Designing a minibinder against CcmA

How does a small protein grip a site made of beta strands, where backbone groups need hydrogen-bond partners and greasy side chains lie among charged ones? That is the problem posed by the cell shape determination protein CcmA.

The target sequence: METNFIKRHKDSNTFIIKRSSFFDTPVHLDGNLIVGDNTDFWSDIVVTGSLELRKYITIKGSVHAASAIIGAHSMIKGGVKTKQDCTVLDHAMICGNITAGGDVMLRPNIRAGIVYAAGNIGVTGRAYVKELRAEQKIIARKDTL

The starting minibinder, 63 residues long: MAEDIKFKMPKKGEVEFDSINHPVTAIDEDGDDLVITFKSGTIVRLTPTDDGKDFDAKVEKAN

Predicted complex (target, then binder):
């Protein structure tokens, strides 16, 4: 058994990484991945399906997925590339760029480099980026409780 | 240039606009206002109307 707990649910082809885990090598999975809170990755994450990062995830590499949810207060040192949608939750920071083949949704107080979407970019509250580039529209709204 | 951007309100509380030729570098809140900063340095302040059904757009320029 490897040092970090990864559970596979065969019916949905979904891998689950237990909260507070640590990975010092690249994670490459053929399927969907859900990552529990406070997990630390020292390299890249590449999944063929959806990626859901919970809260307080640290990734020192880059992320590639079909779609992604970047959990609140998470930090990605590299970039994020998705074939479809990408959602960035409250206070998350992506030091590199976000490139999405679909829509991007940015929750309040996120930071990122260049954010590209082939679709729309939605922004709730404040966002601090190098650049927003939506092929379609930017849709901005105030943060509410 | 950025002052030529057409802002729409497709849904109450939302502002929609095309930014392909006018890249955005920041979106901020200031009280009830949304403040959009463009790469050109242009700042647009969107203030909700009293009935809450629209925004008044005012161009503020950085020197």
């Amino acid at each position: 058994m490897e040092t970090n707990f990864i559970k596979r649910h065969k019916d949905s082809n979904t891998f689950i990484i237990k909260r507070s885990s640590f990975f010092d090598t690249p994670v490459h999975l053929d399927g969907n991945l859900i990552v529990g809170d406070n997990t630390d990755f020292w390299s890249d994450i590449v999944v063929t399906g959806s990626l859901e990062l919970r809260k307080y995830i640290t990734i020192k590499g880059s992320v590639h997925a079909a779609s992604a949810i970047i959990g609140a207060h998470s930090m990605i040192k590299g970039g994020v590339k998705t074939k479809q949608d990408c959602t960035v939750l409250d206070h998350a920071m992506i030091c590199g760029n976000i490139t999405a083949g679909g829509d991007v949704m940015l929750r309040p107080n996120i930071r990122a480099g260049i954010v590209y979407a082939a679709g729309n970019i939605g922004v709730t509250g404040r966002a601090y980026v190098k650049e927003l580039r939506a092929e379609q529209k930017i849709i901005a709204r105030k943060d509410t409780l | 240039m950025a002052e030529d951007i057409k802002f729409k309100m497709p849904k109450k509380g939302e502002v929609e606009f095309d930014s392909i030729n006018h890249p955005v570098t920041a979106i901020d809140e200031d009280g009830d206002d949304l403040v959009i900063t463009f790469k050109s340095g242009t700042i647009v302040r969107l203030t909700p109307t009293d009935d809450g059904k629209d925004f008044d757009a005012k161009v503020e320029k950085a020197n």

Every structure and outcome here is a prediction, with no binding experiment behind it. Each step alters the running best, initially this starting design. Substituted positions belong to the binder, and the residues they touch belong to CcmA.

1. Problem: Binder F17, V24, T25 and I27 make backbone hydrogen bonds with I138, L132, V129 and A127, respectively. Would you expect F to Y at position 17, V to P at 24, T to L at 25 and I to V at 27 to destabilise the complex? Solution: Yes, it is likely destabilised greatly, and the starting design stays. No reliable binding pose emerges. Proline lacks a backbone NH and may interrupt strand pairing, but its effect is not isolated.

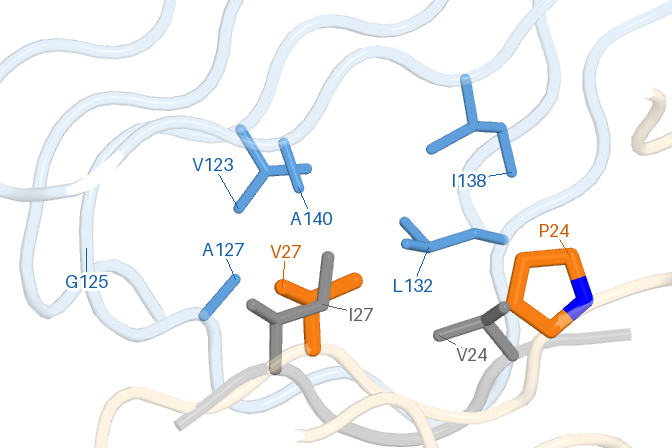
I to V at 27 and V to P at 24 near V123, A127, L132 and I138, with old side chains gray, new ones orange and target residues blue. Throughout, dashed lines are the polar contacts of just the one model drawn; only those that persist from model to model count as bonds in the text.

2. Problem: E14, in the binder's second strand, lies against I139 and forms a salt bridge with R141. Does E to R at position 14 leave affinity intact? Solution: No, predicted affinity drops, so glutamate stays. Arginine touches the same residues but puts a positive charge beside R141, probably turning attraction into repulsion.

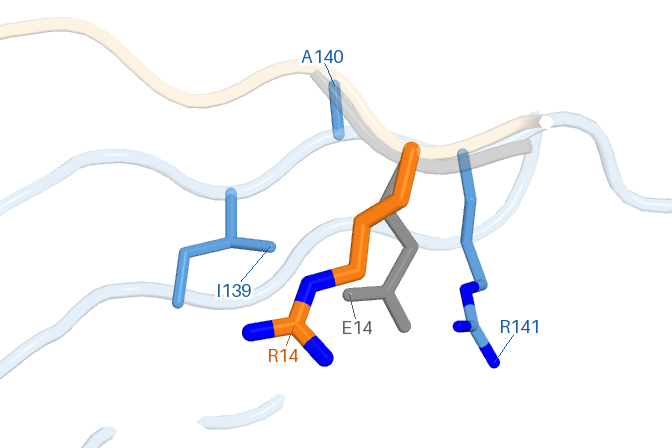
E to R at 14 beside I139 and R141.

3. Problem: L34, in the binder's fourth strand, rests on A140, R141 and K142. May I ask whether L to F at position 34 is bad news for binding? Solution: No, the prediction is good news, and this becomes the running best. Phenylalanine meets the same residues, while binder G13 gains a backbone hydrogen bond with K142 and V15 settles against A140. The larger ring plausibly fills this space better.

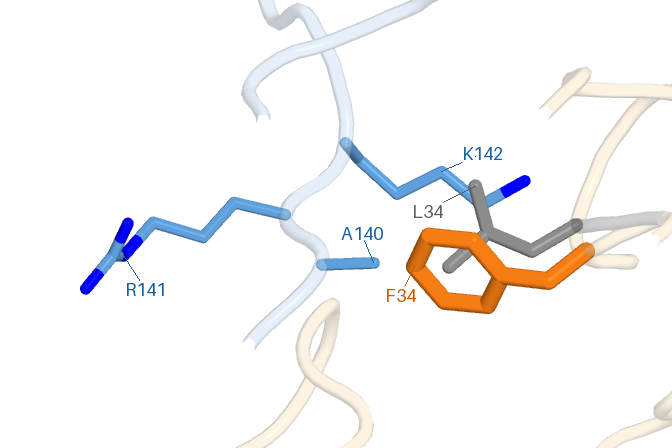
L to F at 34 beside A140, R141 and K142.

4. Problem: Binder loop residue D18 only grazes Q136 and K137. Any binding penalty from D to Q at position 18? Solution: None is predicted, and no bonus either, so the running best stands. Glutamine remains just as peripheral, and a new salt bridge from binder E16 to K137 brings no evident gain.

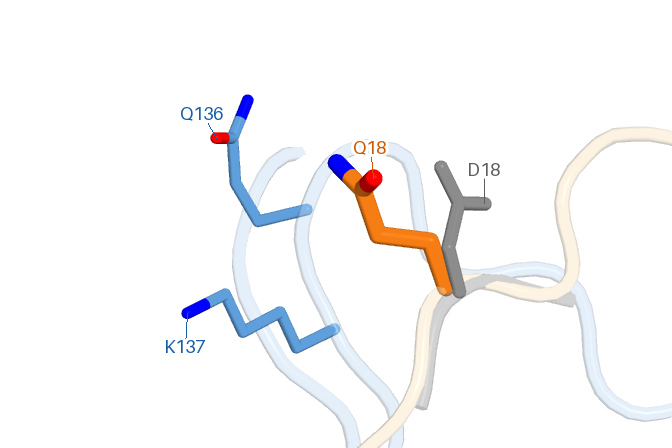
D to Q at 18 beside Q136 and K137.

5. Problem: Binder F17, T25 and I27 pair with the target backbone, while E29 contacts G125, R126, K142 and D143. In your opinion, do F to K at position 17, T to V at 25, I to V at 27 and E to K at 29 push affinity up or down? Solution: Far down, by prediction, and all are discarded. The binder cannot be placed with confidence. Lysine may suit neither greasy I138 nor positive K142, though the blame cannot be divided.

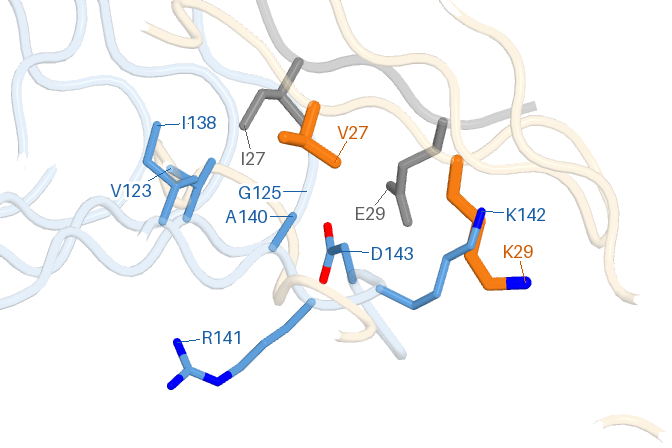
I to V at 27 and E to K at 29, overlaid on the earlier pose near V123, A140, K142 and D143.

6. Problem: D50 sits in a binder loop without lasting target contact. Would you expect D to A at position 50 to destabilise the complex? Solution: No, stability likely stays about the same, and the substitution is not kept. Alanine also stays clear of CcmA, which probably explains the indifference.

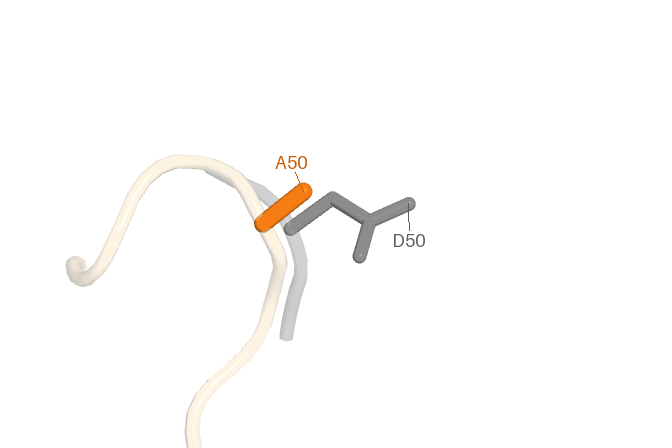
D to A at 50, with no target residue close enough to draw.

7. Problem: Binder D18 still skims Q136 and K137. Does D to Y at position 18 leave affinity intact? Solution: Yes, predicted affinity is essentially unchanged, as is the running best. Tyrosine now lies against both residues, but binder E29 loses its backbone hydrogen bond to R126 and its packing against D143. Gains and losses may cancel.

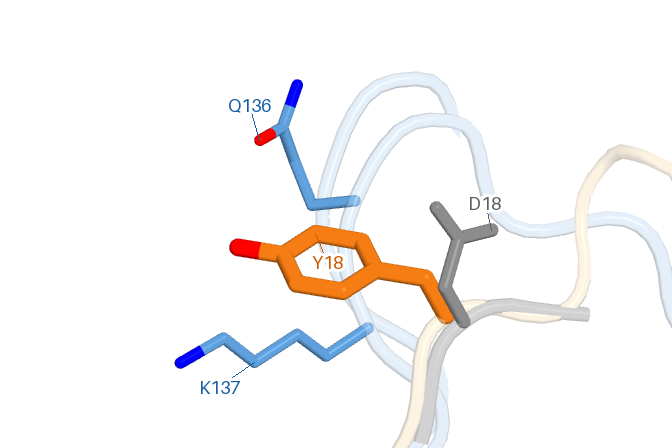
D to Y at 18 beside Q136 and K137.

8. Problem: Binder F17 and T25 pair with I138 and V129, while D28 and K39 form salt bridges with R126 and E131. Are F to S at position 17, T to L at 25, D to E at 28 and K to R at 39 bad news for binding? Solution: Yes, the prediction is very bad news, and none is kept. The model finds no dependable pose. Since the charges are preserved, losing the ring against I138 is a reasonable but unproven suspect.

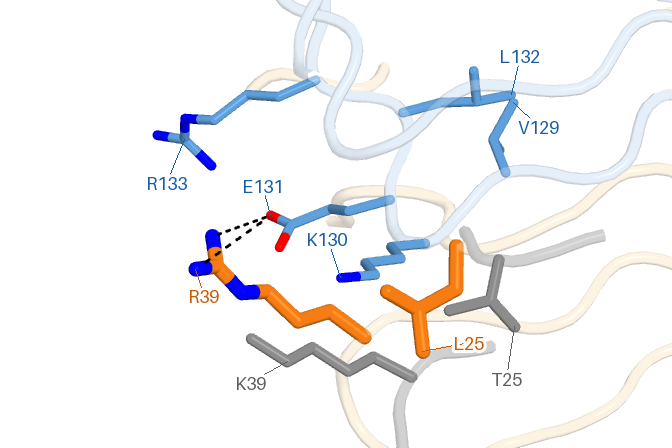
T to L at 25 and K to R at 39 near V129, E131 and R133.

9. Problem: F55, in the binder's sixth strand, has no persistent contact with CcmA. Any penalty from F to Y at position 55? Solution: Neither penalty nor bonus is computed, so phenylalanine stays. The added hydroxyl apparently finds no partner on the target.

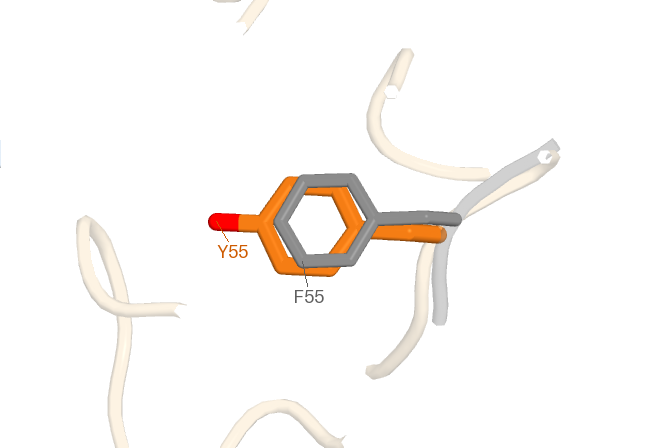
F to Y at 55, with no target residue within drawing range.

10. Problem: Binder K12 and G52 make no regular target contact, D18 brushes Q136 and K137, and F34 covers A140 to K142. Which way do K to P at position 12, D to E at 18, F to L at 34 and G to D at 52 push affinity? Solution: Down, in the prediction, and the set is dropped. E18 reaches K137, while P12 and D52 stay uninvolved. Leucine keeps A140 and K142 but misses R141. Reversing step 3 probably contributes to the loss.

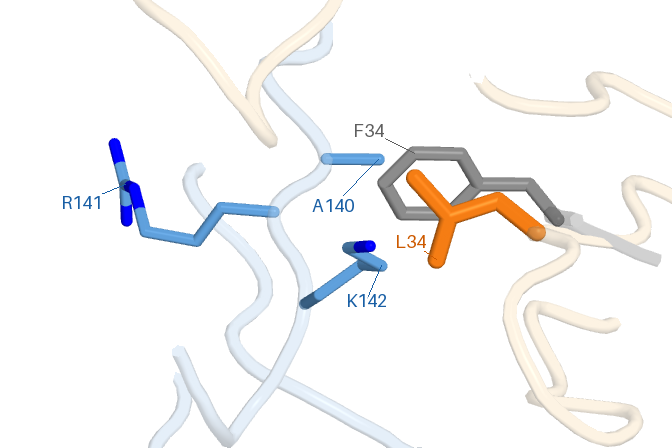
F to L at 34 beside A140, R141 and K142.

11. Problem: Binder F17 leans on I138, I27 on V123 and A140, and F34 on A140 to K142, while D30 just reaches K142. Would you expect F to L at position 17, I to L at 27, D to N at 30 and F to V at 34 to destabilise the complex? Solution: Yes, likely severely, so the running best holds. The pose is too uncertain to read contacts from. Three greasy positions remain greasy, which suggests that size and shape matter too.

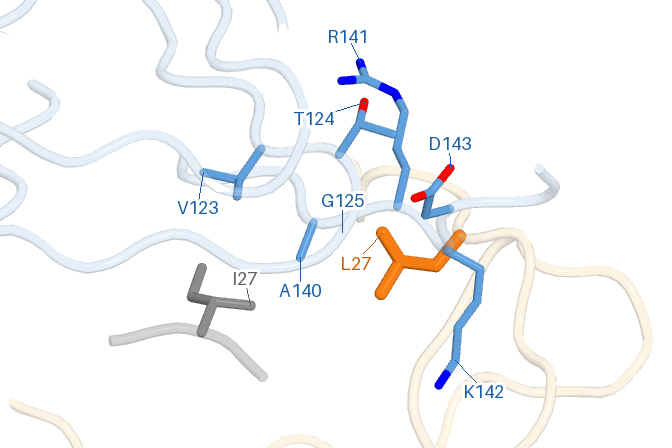
I to L at 27, overlaid on the earlier pose near V123, G125 and A140.

12. Problem: Binder A26 and D28 touch Y128, I27 meets V123 and A140, and D28 and K39 pair with the charges of R126 and E131. Do A to M at position 26, I to M at 27, D to A at 28 and K to Q at 39 leave affinity intact? Solution: No, predicted affinity drops sharply, and none carries forward. M27 preserves isoleucine's contacts, but both salt bridges vanish, along with the packing and hydrogen bond to Y128. Together these losses probably account for the fall.

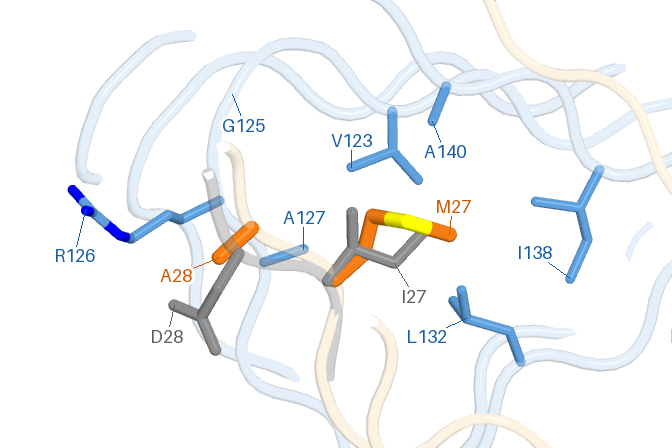
I to M at 27 and D to A at 28 near V123, R126 and A140.

13. Problem: Binder E3 and P10 have no consistent target partner, D18 grazes Q136 and K137, and I20 grazes A134 and E135. May I ask whether E to S at position 3, P to I at 10, D to Q at 18 and I to P at 20 are bad news? Solution: No, they are good news for predicted binding, and all four enter the running best. Q18 hydrogen-bonds to the Q136 backbone and rests on K137, I10 brushes I139, and S3 and P20 hold no contact. Binder E16 and E29 gain salt bridges with K137 and K142. Glutamine alone is neutral in step 4, so the gain presumably needs one or more of its companions.

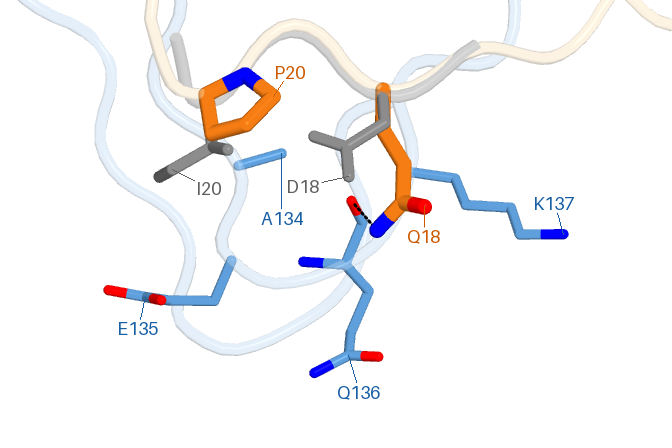
D to Q at 18 and I to P at 20 near A134, E135, Q136 and K137.

14. Problem: Binder F34 lies across A140, R141 and K142. Any penalty from F to N at position 34? Solution: Yes, a large predicted penalty, so phenylalanine stays. Asparagine scarcely reaches A140 and K142, and binder V15 loses its packing on A140. A small polar side chain apparently leaves this patch poorly covered.

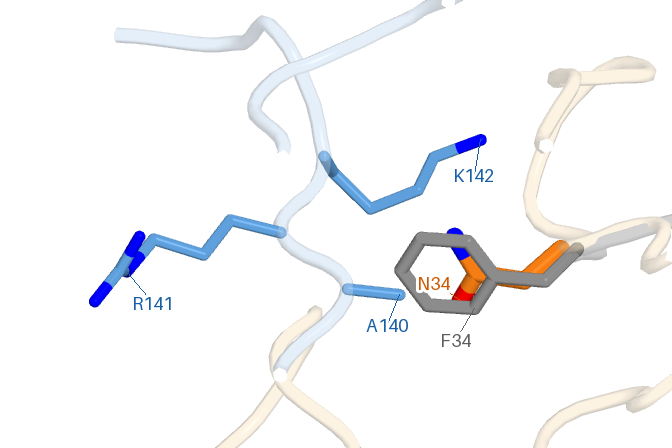
F to N at 34 beside A140, R141 and K142.

15. Problem: A62, near the binder's end, makes no sustained target contact. Would you say A to E at position 62 pushes affinity up or down? Solution: Neither direction, the prediction suggests, and alanine stays. Glutamate likewise finds no partner, so its charge probably matters little.

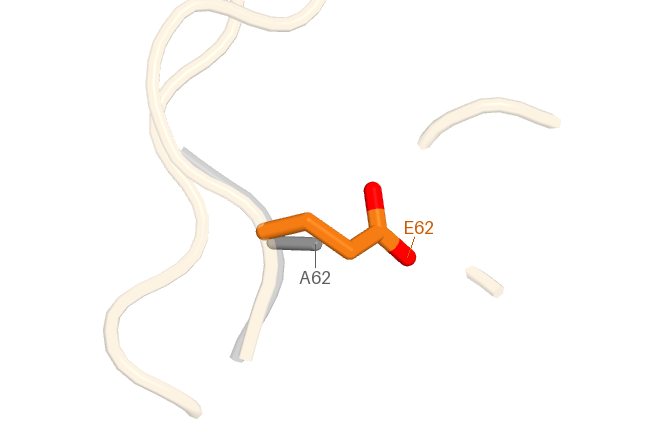
A to E at 62, with no target residue near enough to show.

16. Problem: Binder G13 bonds to the K142 backbone, A26 touches Y128, I27 meets V123, A127 and A140, and E29 forms a salt bridge with K142. Would you expect G to E at position 13, A to M at 26, I to W at 27 and E to Y at 29 to destabilise the complex? Solution: Yes, it is likely much less stable, and the set is rejected. E13 keeps its backbone bond, W27 spreads to V129 and L132, and Y29 bonds to the G125 and R141 backbones. Yet position 26 leaves Y128, 27 loses its backbone pairing with A127, and 29 loses its salt bridge. The new contacts apparently cannot repay those losses.

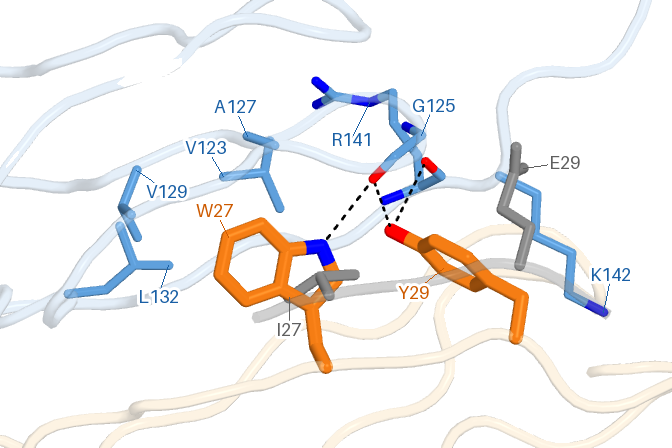
E to Y at 29 and I to W at 27 near V123, G125, L132 and K142.

The overall best is the design from step 13, predicted to bind far better than the start. It carries E to S at position 3, P to I at 10, D to Q at 18, I to P at 20 and L to F at 34.

Its sequence: MASDIKFKMIKKGEVEFQSPNHPVTAIDEDGDDFVITFKSGTIVRLTPTDDGKDFDAKVEKAN

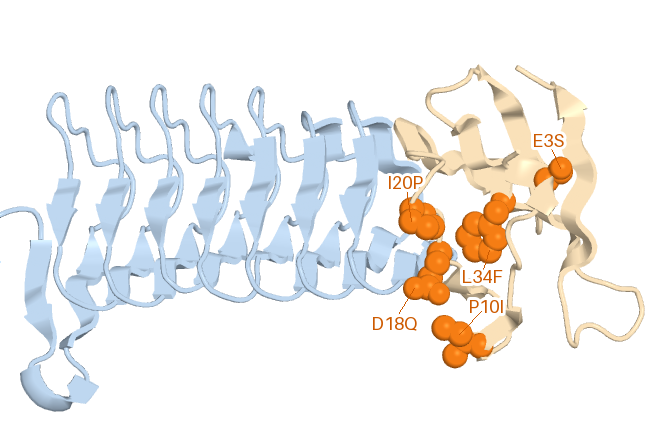
The final complex, with CcmA pale blue, the binder pale orange and side chains that differ from the start as orange spheres.

What, then, does CcmA want? The predictions favor two binder strands pairing with its backbone: V15 and F17 with A140 and I138, and V24, T25 and I27 with L132, V129 and A127. Single substitutions give the clearest side-chain lessons. Position 34 prefers a large hydrophobic ring, with phenylalanine ahead of leucine and far ahead of asparagine, and position 14 prefers glutamate to arginine opposite R141.

Combined substitutions suggest, less firmly, keeping binder F17 and I27 for hydrophobic fit, a small A26 against Y128, acidic D28 and E29 facing R126 and K142, and basic K39 facing E131. Position 18 tolerates variety, and the substitutions at 50, 55 and 62 change little. The predictions argue against putting a positive charge beside R141, shrinking the ring over A140, or trading backbone pairing and salt bridges for bulk.